# Reading the interface between a minibinder and nickel superoxide dismutase

Our target was the nickel superoxide dismutase of Streptomyces: MLSRLFAPKVKVSAHCDLPCGVYDPAQARIEAESVKAIQEKMAGNDDPHFQARATTIKEQRAELAKHHVSVLWSDYFKPPHFEKYPELHQLVNDALKALSAAKGSTDPATGQKALDYIAQIDKIFWETKKA

Our starting design was an 85-residue minibinder: GKSRGELERDLREAQRELARVERELARARRAYQREMRELDKDPASDDFEEDAARAKERFVKEEVKLRDRIFDLQFRIGELQALLA

Folding the sequences together gives this model.
């Protein structure tokens, strides 16, 4: 008699790598810094195998950055924050679009633009922690 | 180049180093989280903004450094795996 393990369905993580309820734009910044660093490495190495591997990792890191920005938008920021910072919805959208552009590009300027938006979100985030 | 045995040894060494760096990363994340929880106990403190900014920059610099190392190791591991395929 053979027991088979069925492939588990993809689940929203029940195992937090961070304590539950801890939100921090630093996580998005770290992933976006990695995107930019990989874009810079790709400019210095024309090997096709390196390019393919770097592209895969860059895209994964860009998606992680988008996840961290999205979680701030959906779970951390509440209606009073959006009222106080009317630009905040647009800023999050701009950050996510910049990260999508960086995902599809080898130009480090796209990574930097994403970092600039994340820095603006970071400023607002820490202002909300002080209030 | 290298023999199959040498490549297999190099792969094991790179995998062990990757695991070590990942553990360092996990420790750095836990230390940052602990520091931020302590700071969050008194966000009205005169020093809150400076202490939080300092902790954040230290953590980001360390994380970026460790992730850069992980990228290089993951690339190296992939190269070794392709040679052994």
């Amino acid at each position: 008699m053979l027991s088979r393990l069925f492939a588990p369905k993809v689940k929203v993580s029940a195992h937090c790598d961070l304590p539950c309820g801890v939100y921090d734009p630093a996580q998005a910044r770290i992933e976006a810094e990695s995107v930019k660093a990989i874009q810079e490495k790709m400019a210095g190495n024309d090997d096709p195998h390196f390019q393919a591997r770097a592209t895969t990792i860059k895209e994964q890191r860009a998606e992680l950055a988008k996840h961290h920005v999205s979680v701030l938008w959906s779970d951390y920021f509440k209606p009073p924050h959006f009222e106080k910072y009317p630009e905040l919805h647009q800023l999050v959208n701009d950050a996510l679009k910049a990260l999508s552009a960086a995902k599809g590009s080898t130009d480090p300027a796209t990574g930097q633009k994403a970092l600039d938006y994340i820095a603006q979100i970071d400023k607002i985030f820490w202002e909300t922690k002080k209030a | 180049g290298k023999s199959r045995g040498e490549l297999e040894r190099d792969l094991r060494e790179a995998q062990r180093e990757l695991a070590r760096v990942e553990r360092e990363l996990a420790r750095a994340r836990r230390a940052y989280q602990r520091e931020m929880r302590e700071l969050d106990k008194d966000p009205a403190s005169d020093d809150f903004e400076e202490d939080a900014a300092r902790a954040k920059e230290r953590f980001v610099k360390e994380e970026v450094k460790l992730r850069d190392r992980i990228f290089d190791l993951q690339f190296r591991i992939g190269e070794l795996q392709a040679l052994l395929a």

The site was mostly helical, with hydrophobic patches set among charged residues. At one end, target Trp126 met binder Met36, Phe48 and Ala52. In the middle, target Ile30 lay against binder Phe59, Val60, Glu63 and Arg67. At the other end, binder Phe71 and Phe75 covered the area around target Phe50.

Every structure and outcome here was computed, so statements about binding describe how good a predicted interface looked, with no experiment behind them. Each trial was made from, and compared with, the best design so far, which we'll call the baseline.

## Trial 1: Positions 60 and 68

Mutating valine 60 to aspartate and aspartate 68 to isoleucine made predicted affinity far lower. Binder Val60 had rested against target Arg29 and Ile30, while binder Asp68 had formed a salt bridge with target Lys41. The variant could not be placed reliably on the target. Putting a charge on a hydrophobic contact and removing one from an ion pair were both plausible causes, and we kept the starting design.

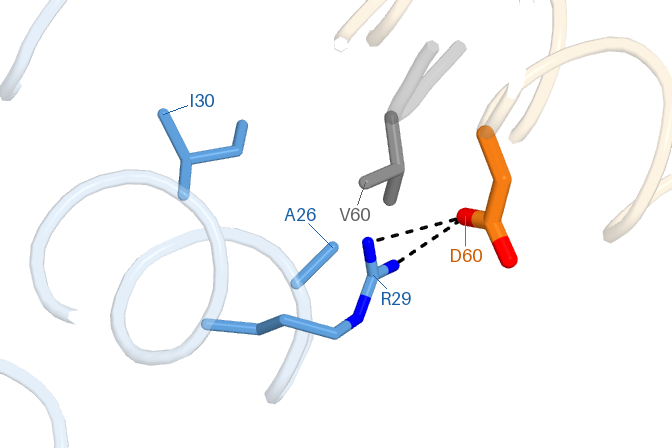
Binder valine 60 to aspartate, with the old side chain gray, the new one orange, and target Ala26, Arg29 and Ile30 blue. Here and below, any dashes link polar atoms that lie close in one sampled model; the text follows the consensus of the predictions, so the two can differ.

## Trial 2: Positions 57 and 67

With glutamate 57 to tryptophan and arginine 67 to histidine, computed binding went down sharply. In the baseline, binder Glu57 paired with target Arg29, and binder Arg67 with target Glu31. Tryptophan is uncharged and histidine mostly so, making both unlikely to preserve those bridges, although no trustworthy pose emerged to check.

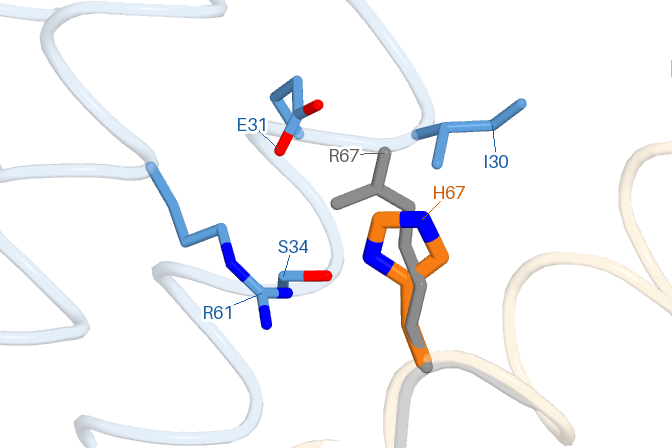
Binder arginine 67 to histidine, overlaid on the earlier pose near target Ile30, Glu31 and Arg61.

## Trial 3: Position 52

Changing alanine 52 to threonine left predicted affinity about the same. Both side chains touched target Trp126. There was apparently room for a slightly larger residue beside the ring but nothing to gain, so alanine stayed.

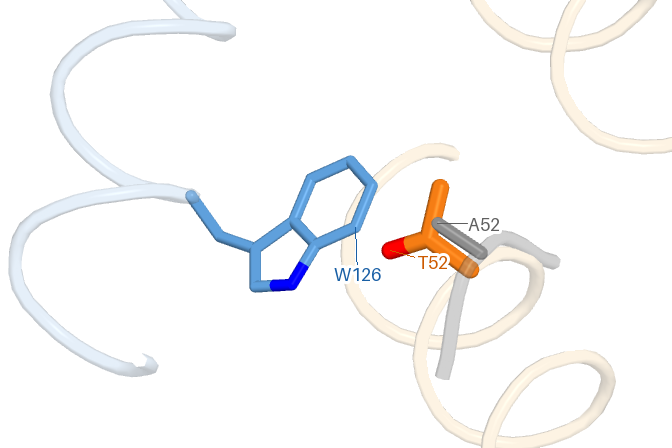
Binder alanine 52 to threonine, beside target Trp126.

## Trial 4: Positions 59 and 75

Mutating phenylalanine 59 to tyrosine and phenylalanine 75 to tryptophan made predicted affinity far higher, and both entered the baseline. As the pose shifted, binder residue 59 left target Ala26 and Ile30 for Pro19. The broader ring at 75 kept target His49 and Phe50 and exchanged Arg53 for Asp47.

Elsewhere, binder Tyr32 moved from target Asp24 to Pro19, binder Lys56 bridged to that aspartate, and binder Met36 lost target Trp126. Aromatic rings sit well against proline, which may have helped, but we could not divide the credit between the mutations.

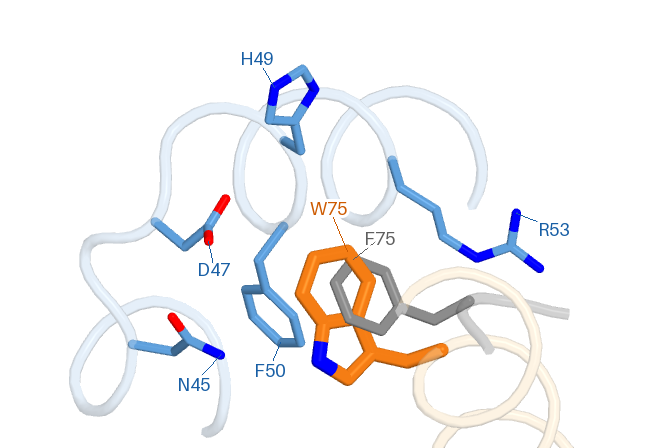
Binder phenylalanine 75 to tryptophan, with target Asp47, His49, Phe50 and Arg53.

## Trial 5: Positions 49, 63, 68 and 71

Next came glutamate 49 to lysine, glutamate 63 to arginine, aspartate 68 to alanine and phenylalanine 71 to tyrosine, and computed binding went far down. No dependable complex was predicted. The mutations at 49 and 68 removed the acidic partners of target Lys130 and Lys41, and binder Arg63 put a long cation where glutamate had touched target Ile30. Binder Tyr71 added a hydroxyl to a ring that had nestled among target Ile38, Phe50, Ala54 and Ile57. Any of these could have hurt, and none was kept.

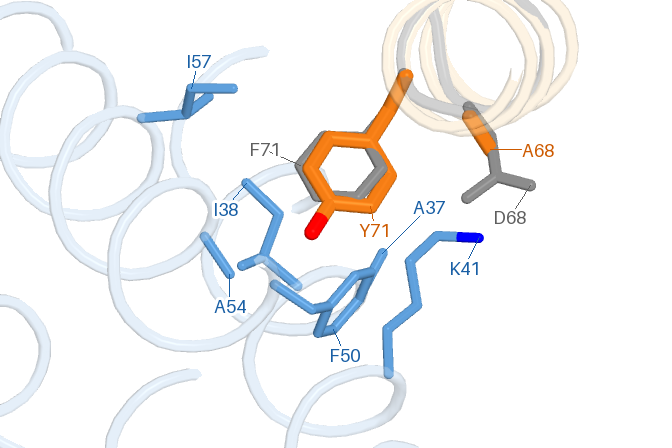
Binder phenylalanine 71 to tyrosine and aspartate 68 to alanine, overlaid on the earlier pose near target Ile38, Lys41, Phe50 and Ile57.

## Trial 6: Positions 52 and 60

After alanine 52 to glutamate and valine 60 to alanine, predicted affinity was much lower. Binder Ala52 had grazed target Trp126, and binder Val60 had leaned on target Arg29 and Ile30. The variant sat differently, with neither new residue holding a consistent contact. Shrinking the valine may have loosened the central packing, or glutamate may have suited the tryptophan's surroundings poorly. The baseline stood.

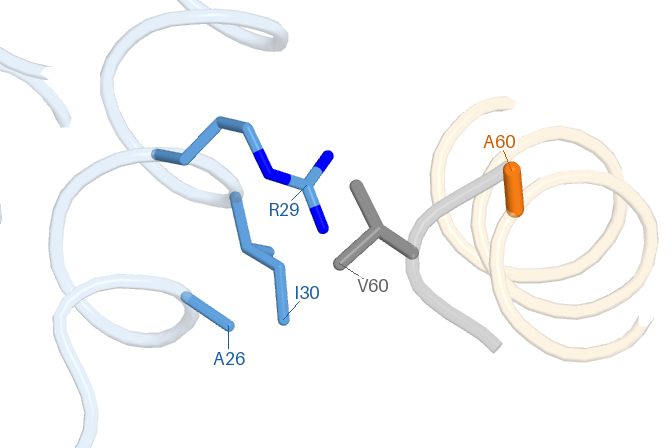
Binder valine 60 to alanine, with target Ala26, Arg29 and Ile30.

## Trial 7: Position 67

A single mutation, arginine 67 to leucine, sent computed binding steeply down. The arginine had lain against target Ile30 and bridged to Glu31, despite the nearby positive charge of target Arg61. Leucine gave no reliable pose and was dropped. It could offer hydrophobic surface but no charge, suggesting that the bridge mattered more than relief from the repulsion.

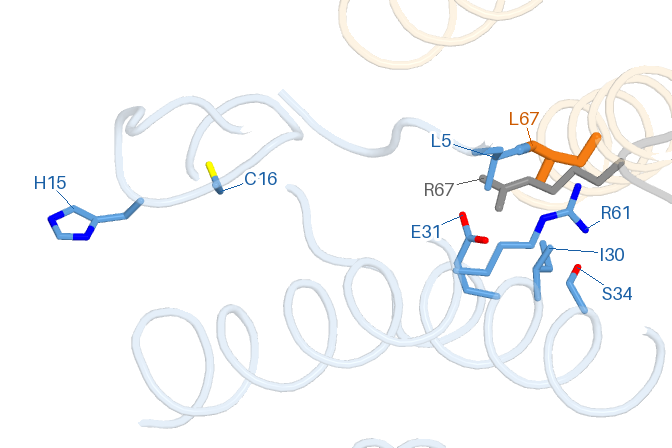
Binder arginine 67 to leucine, with target Ile30, Glu31, Ser34 and Arg61.

## Trial 8: Position 74

With glutamine 74 to glutamate, computed binding went up, giving us a new baseline. A hydrogen bond to target Arg53 became a salt bridge. The two side chains are nearly the same shape, so the gain probably came from placing a negative charge opposite the arginine.

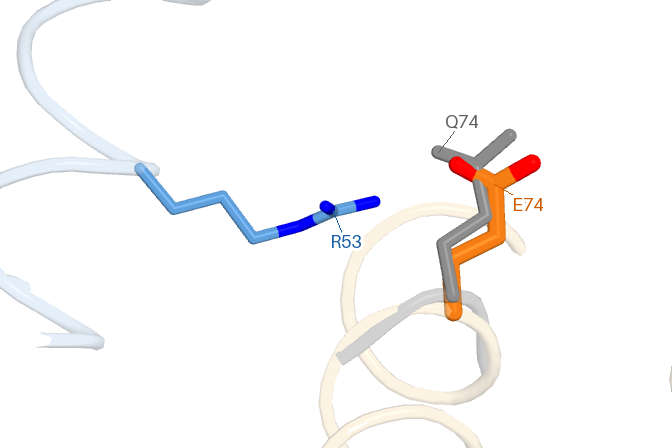
Binder glutamine 74 to glutamate, beside target Arg53.

## Trial 9: Positions 32 and 57

Tyrosine 32 to isoleucine, together with glutamate 57 to lysine, gave lower predicted affinity. In a shifted pose, binder residue 32 kept target Pro19 but lost Cys20, and binder Lys56 came away from target Ala26. Binder Lys57 found no lasting partner where glutamate had bridged to target Arg29. The charge reversal was a reasonable suspect, though losing the ring may also have mattered. Neither was retained.

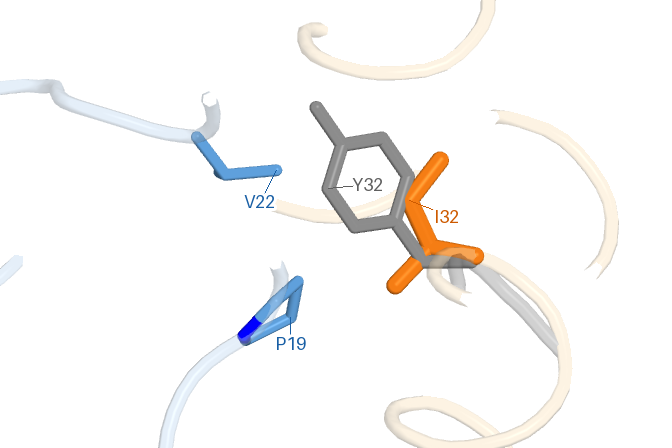
Binder tyrosine 32 to isoleucine near target Pro19 and Val22, with the old binder overlaid on the new pose.

## Trial 10: Position 56

For lysine 56 to arginine, computed binding was essentially unchanged. Both touched target Ala26, but arginine bridged to target Asp122 instead of Asp24 and also reached Trp126. The pose shifted, taking binder Arg29, Tyr32 and Tyr59 off target Pro19, while Tyr32 regained its hydrogen bond to target Asp24. Gains and losses seemed to cancel, and the baseline kept lysine.

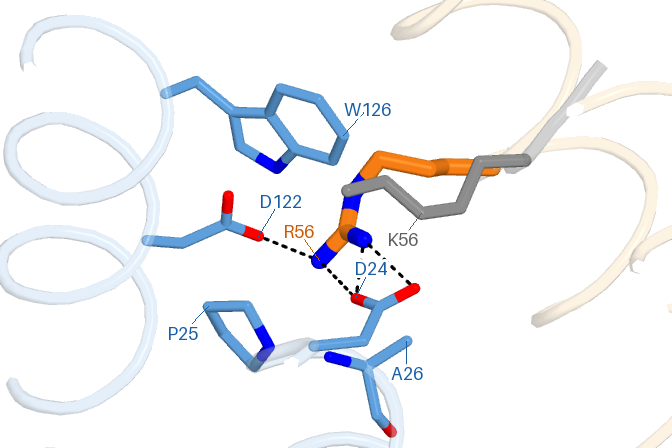
Binder lysine 56 to arginine, with target Asp24, Ala26, Asp122 and Trp126.

## Trial 11: Positions 29, 44, 56 and 75

This trial combined arginine 29 to leucine, alanine 44 to aspartate, lysine 56 to arginine and tryptophan 75 to methionine, and predicted affinity was lower. The binder adopted a different pose. Its residue 29 moved from target Pro19 to Cys16 and Ala26, residue 44 still had no regular partner, and residue 56 lost target Asp24 and Ala26. Binder Met75 kept target Phe50 and Arg53 but traded Asp47 and His49 for Ile57. With so much rearranged, the contacts singled out no cause, and the variant was set aside.

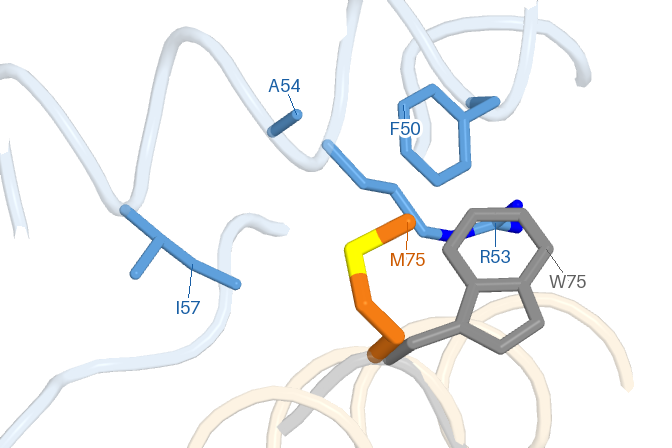
Binder tryptophan 75 to methionine near target Phe50, Arg53 and Ile57, with the old binder overlaid on the new pose.

## Trial 12: Positions 25 and 49

Mutating leucine 25 to arginine and glutamate 49 to aspartate brought computed binding down, so the baseline held. Binder Leu25 had made no stable contact, whereas arginine came close to target Arg4, a possible repulsion. The shorter acid at 49 bridged to target Lys130 but no longer touched Trp126. The pose also shifted off target Pro19, so several effects may have contributed.

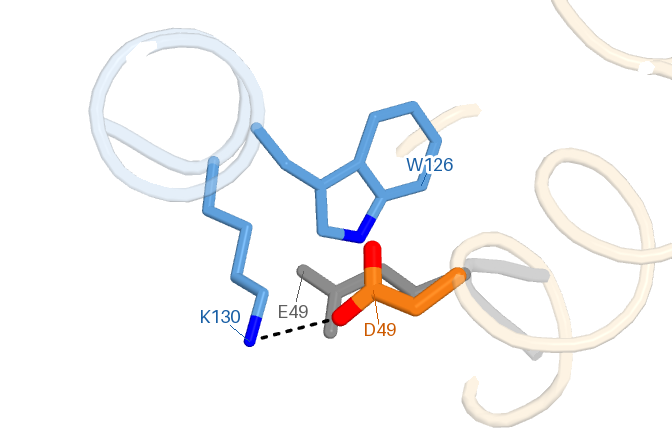
Binder glutamate 49 to aspartate, with target Trp126 and Lys130.

## Trial 13: Positions 36, 56, 67 and 75

This trial combined methionine 36 to isoleucine, lysine 56 to arginine, arginine 67 to lysine and tryptophan 75 to methionine, and predicted affinity was higher. All four were carried forward.

Binder Ile36 reached target Trp126, where methionine had lost touch. Binder Arg56 met the same ring and switched its bridge from target Asp24 to Asp122, though it lay near target Arg29. Binder Lys67 gave up target Ile30, preserved the Glu31 bridge and added a backbone hydrogen bond with Arg61. Flexible Met75 left target Asp47 and His49 to settle against Phe50, Arg53, Ala54 and Ile57.

The accompanying shift paired binder Asp40 with target Lys129 and returned binder Tyr32 to target Asp24, while separating binder Glu74 from target Arg53. Notice that Arg56 and Met75 had also appeared in trial 11, so their value probably depended on the surrounding mutations and the pose.

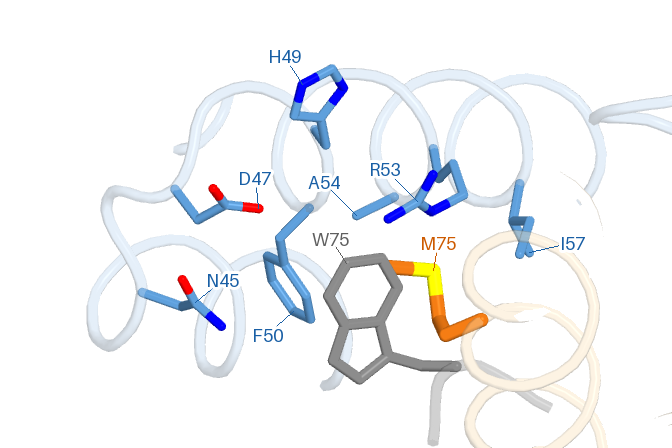
Binder tryptophan 75 to methionine, with target Asp47, His49, Phe50, Arg53, Ala54 and Ile57.

## Trial 14: Positions 75 and 85

With methionine 75 to leucine and alanine 85 to tryptophan, computed binding stayed roughly level. Leucine kept target Phe50, Arg53 and Ile57 but missed Ala54, while binder Glu79 gained contact with target Arg53. Binder residue 85 had no persistent contact in either form. Leucine seemed an adequate substitute on this hydrophobic patch, but neither mutation was adopted.

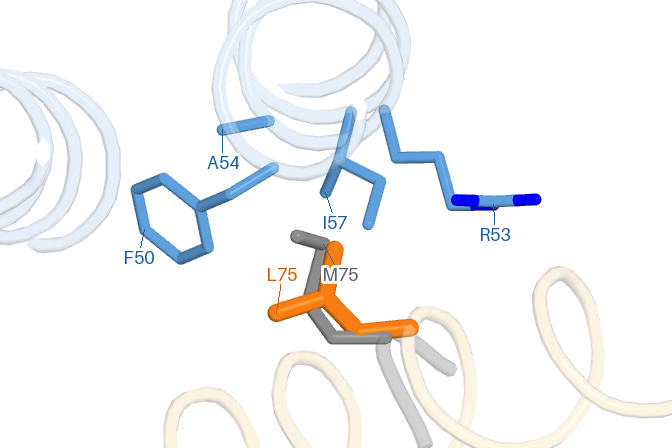
Binder methionine 75 to leucine, with target Phe50, Arg53, Ala54 and Ile57.

## Trial 15: Positions 33, 59, 67 and 71

Glutamine 33 to arginine, tyrosine 59 to leucine, lysine 67 to phenylalanine and phenylalanine 71 to valine together left predicted affinity far lower. The variant had no convincing placement and was discarded. Binder Gln33 had only brushed target Val22, but the others had more to lose. Leucine could not reproduce the tyrosine's hydrogen bond to target Gln27, phenylalanine could not bridge to target Glu31, and valine was probably too small to span target Ile38, Ala54 and Ile57. Their separate costs remained unknown.

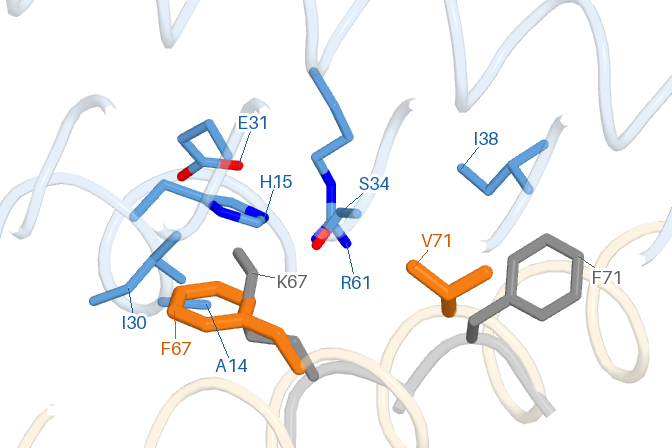
Binder phenylalanine 71 to valine and lysine 67 to phenylalanine, with target Ile30, Glu31, Ile38 and Arg61.

## Trial 16: Positions 49 and 63

After glutamate 49 to serine and glutamate 63 to alanine, computed binding went up, and both were kept. Serine gave up the bridge to target Lys130 and only skimmed that residue. Alanine still touched target Ile30, which binder Lys67 now reached too. Meanwhile, binder Tyr59, Val64 and Phe71 lost target Ala26, Ile30 and Phe50, respectively. The contacts alone did not explain the gain, though removing a carboxylate beside the isoleucine may have made that patch easier to bury.

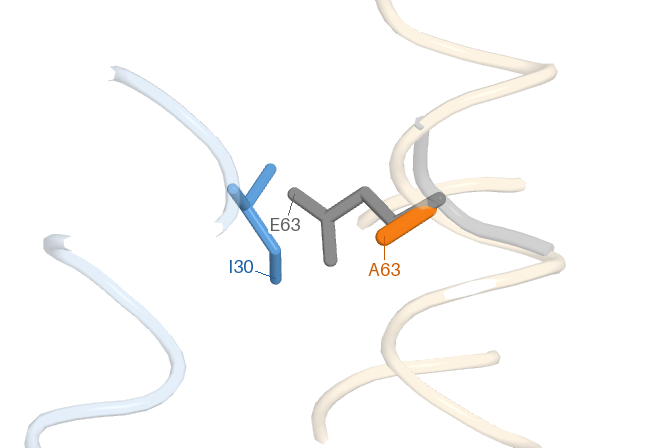
Binder glutamate 63 to alanine, beside target Ile30.

## What the predictions favored

The best design came from trial 16, with predicted affinity far higher than at the start: GKSRGELERDLREAQRELARVERELARARRAYQREIRELDKDPASDDFSEDAARARERYVKEAVKLKDRIFDLEMRIGELQALLA

It differed from the starting design by Ile36, Ser49, Arg56, Tyr59, Ala63, Lys67, Glu74 and Met75.

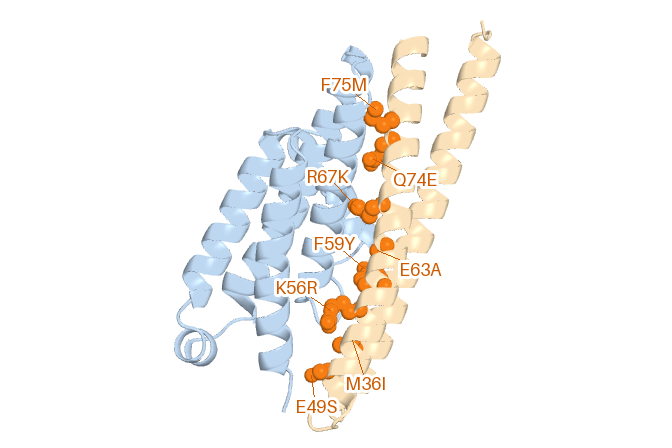
The whole final complex, with the target pale blue, the binder pale orange, and side chains that differ from the start as orange spheres.

So what did this target want? The predictions favored hydrophobic cover along the site. Binder Ile36, Phe48, Arg56 and a small residue at 52 surrounded target Trp126. Binder Tyr59, Val60 and Ala63 covered target Ile30. Binder Phe71 and a hydrophobic residue at 75, with methionine and leucine about equal, lay against the patch around target Ile57.

They also favored complementary charges, most clearly a positive side chain at binder position 67 facing target Glu31. Binder Arg56 paired with target Asp122, and binder Tyr32 hydrogen-bonded to target Asp24. Binder acids met the target's bases: Asp40 with Lys129, Glu57 with Arg29, Asp68 and Asp72 with Lys41, and Glu74 with Arg53 or, in the final pose, Arg61.

The clearest thing to avoid was losing the charge at binder position 67. Combined mutations also argued, less directly, against removing the acids at 57 and 68, shrinking or charging Val60, and replacing Phe71. Yet the bridge from position 49 was dispensable, so the predictions favored well-placed charges around a hydrophobic center over keeping every ion pair.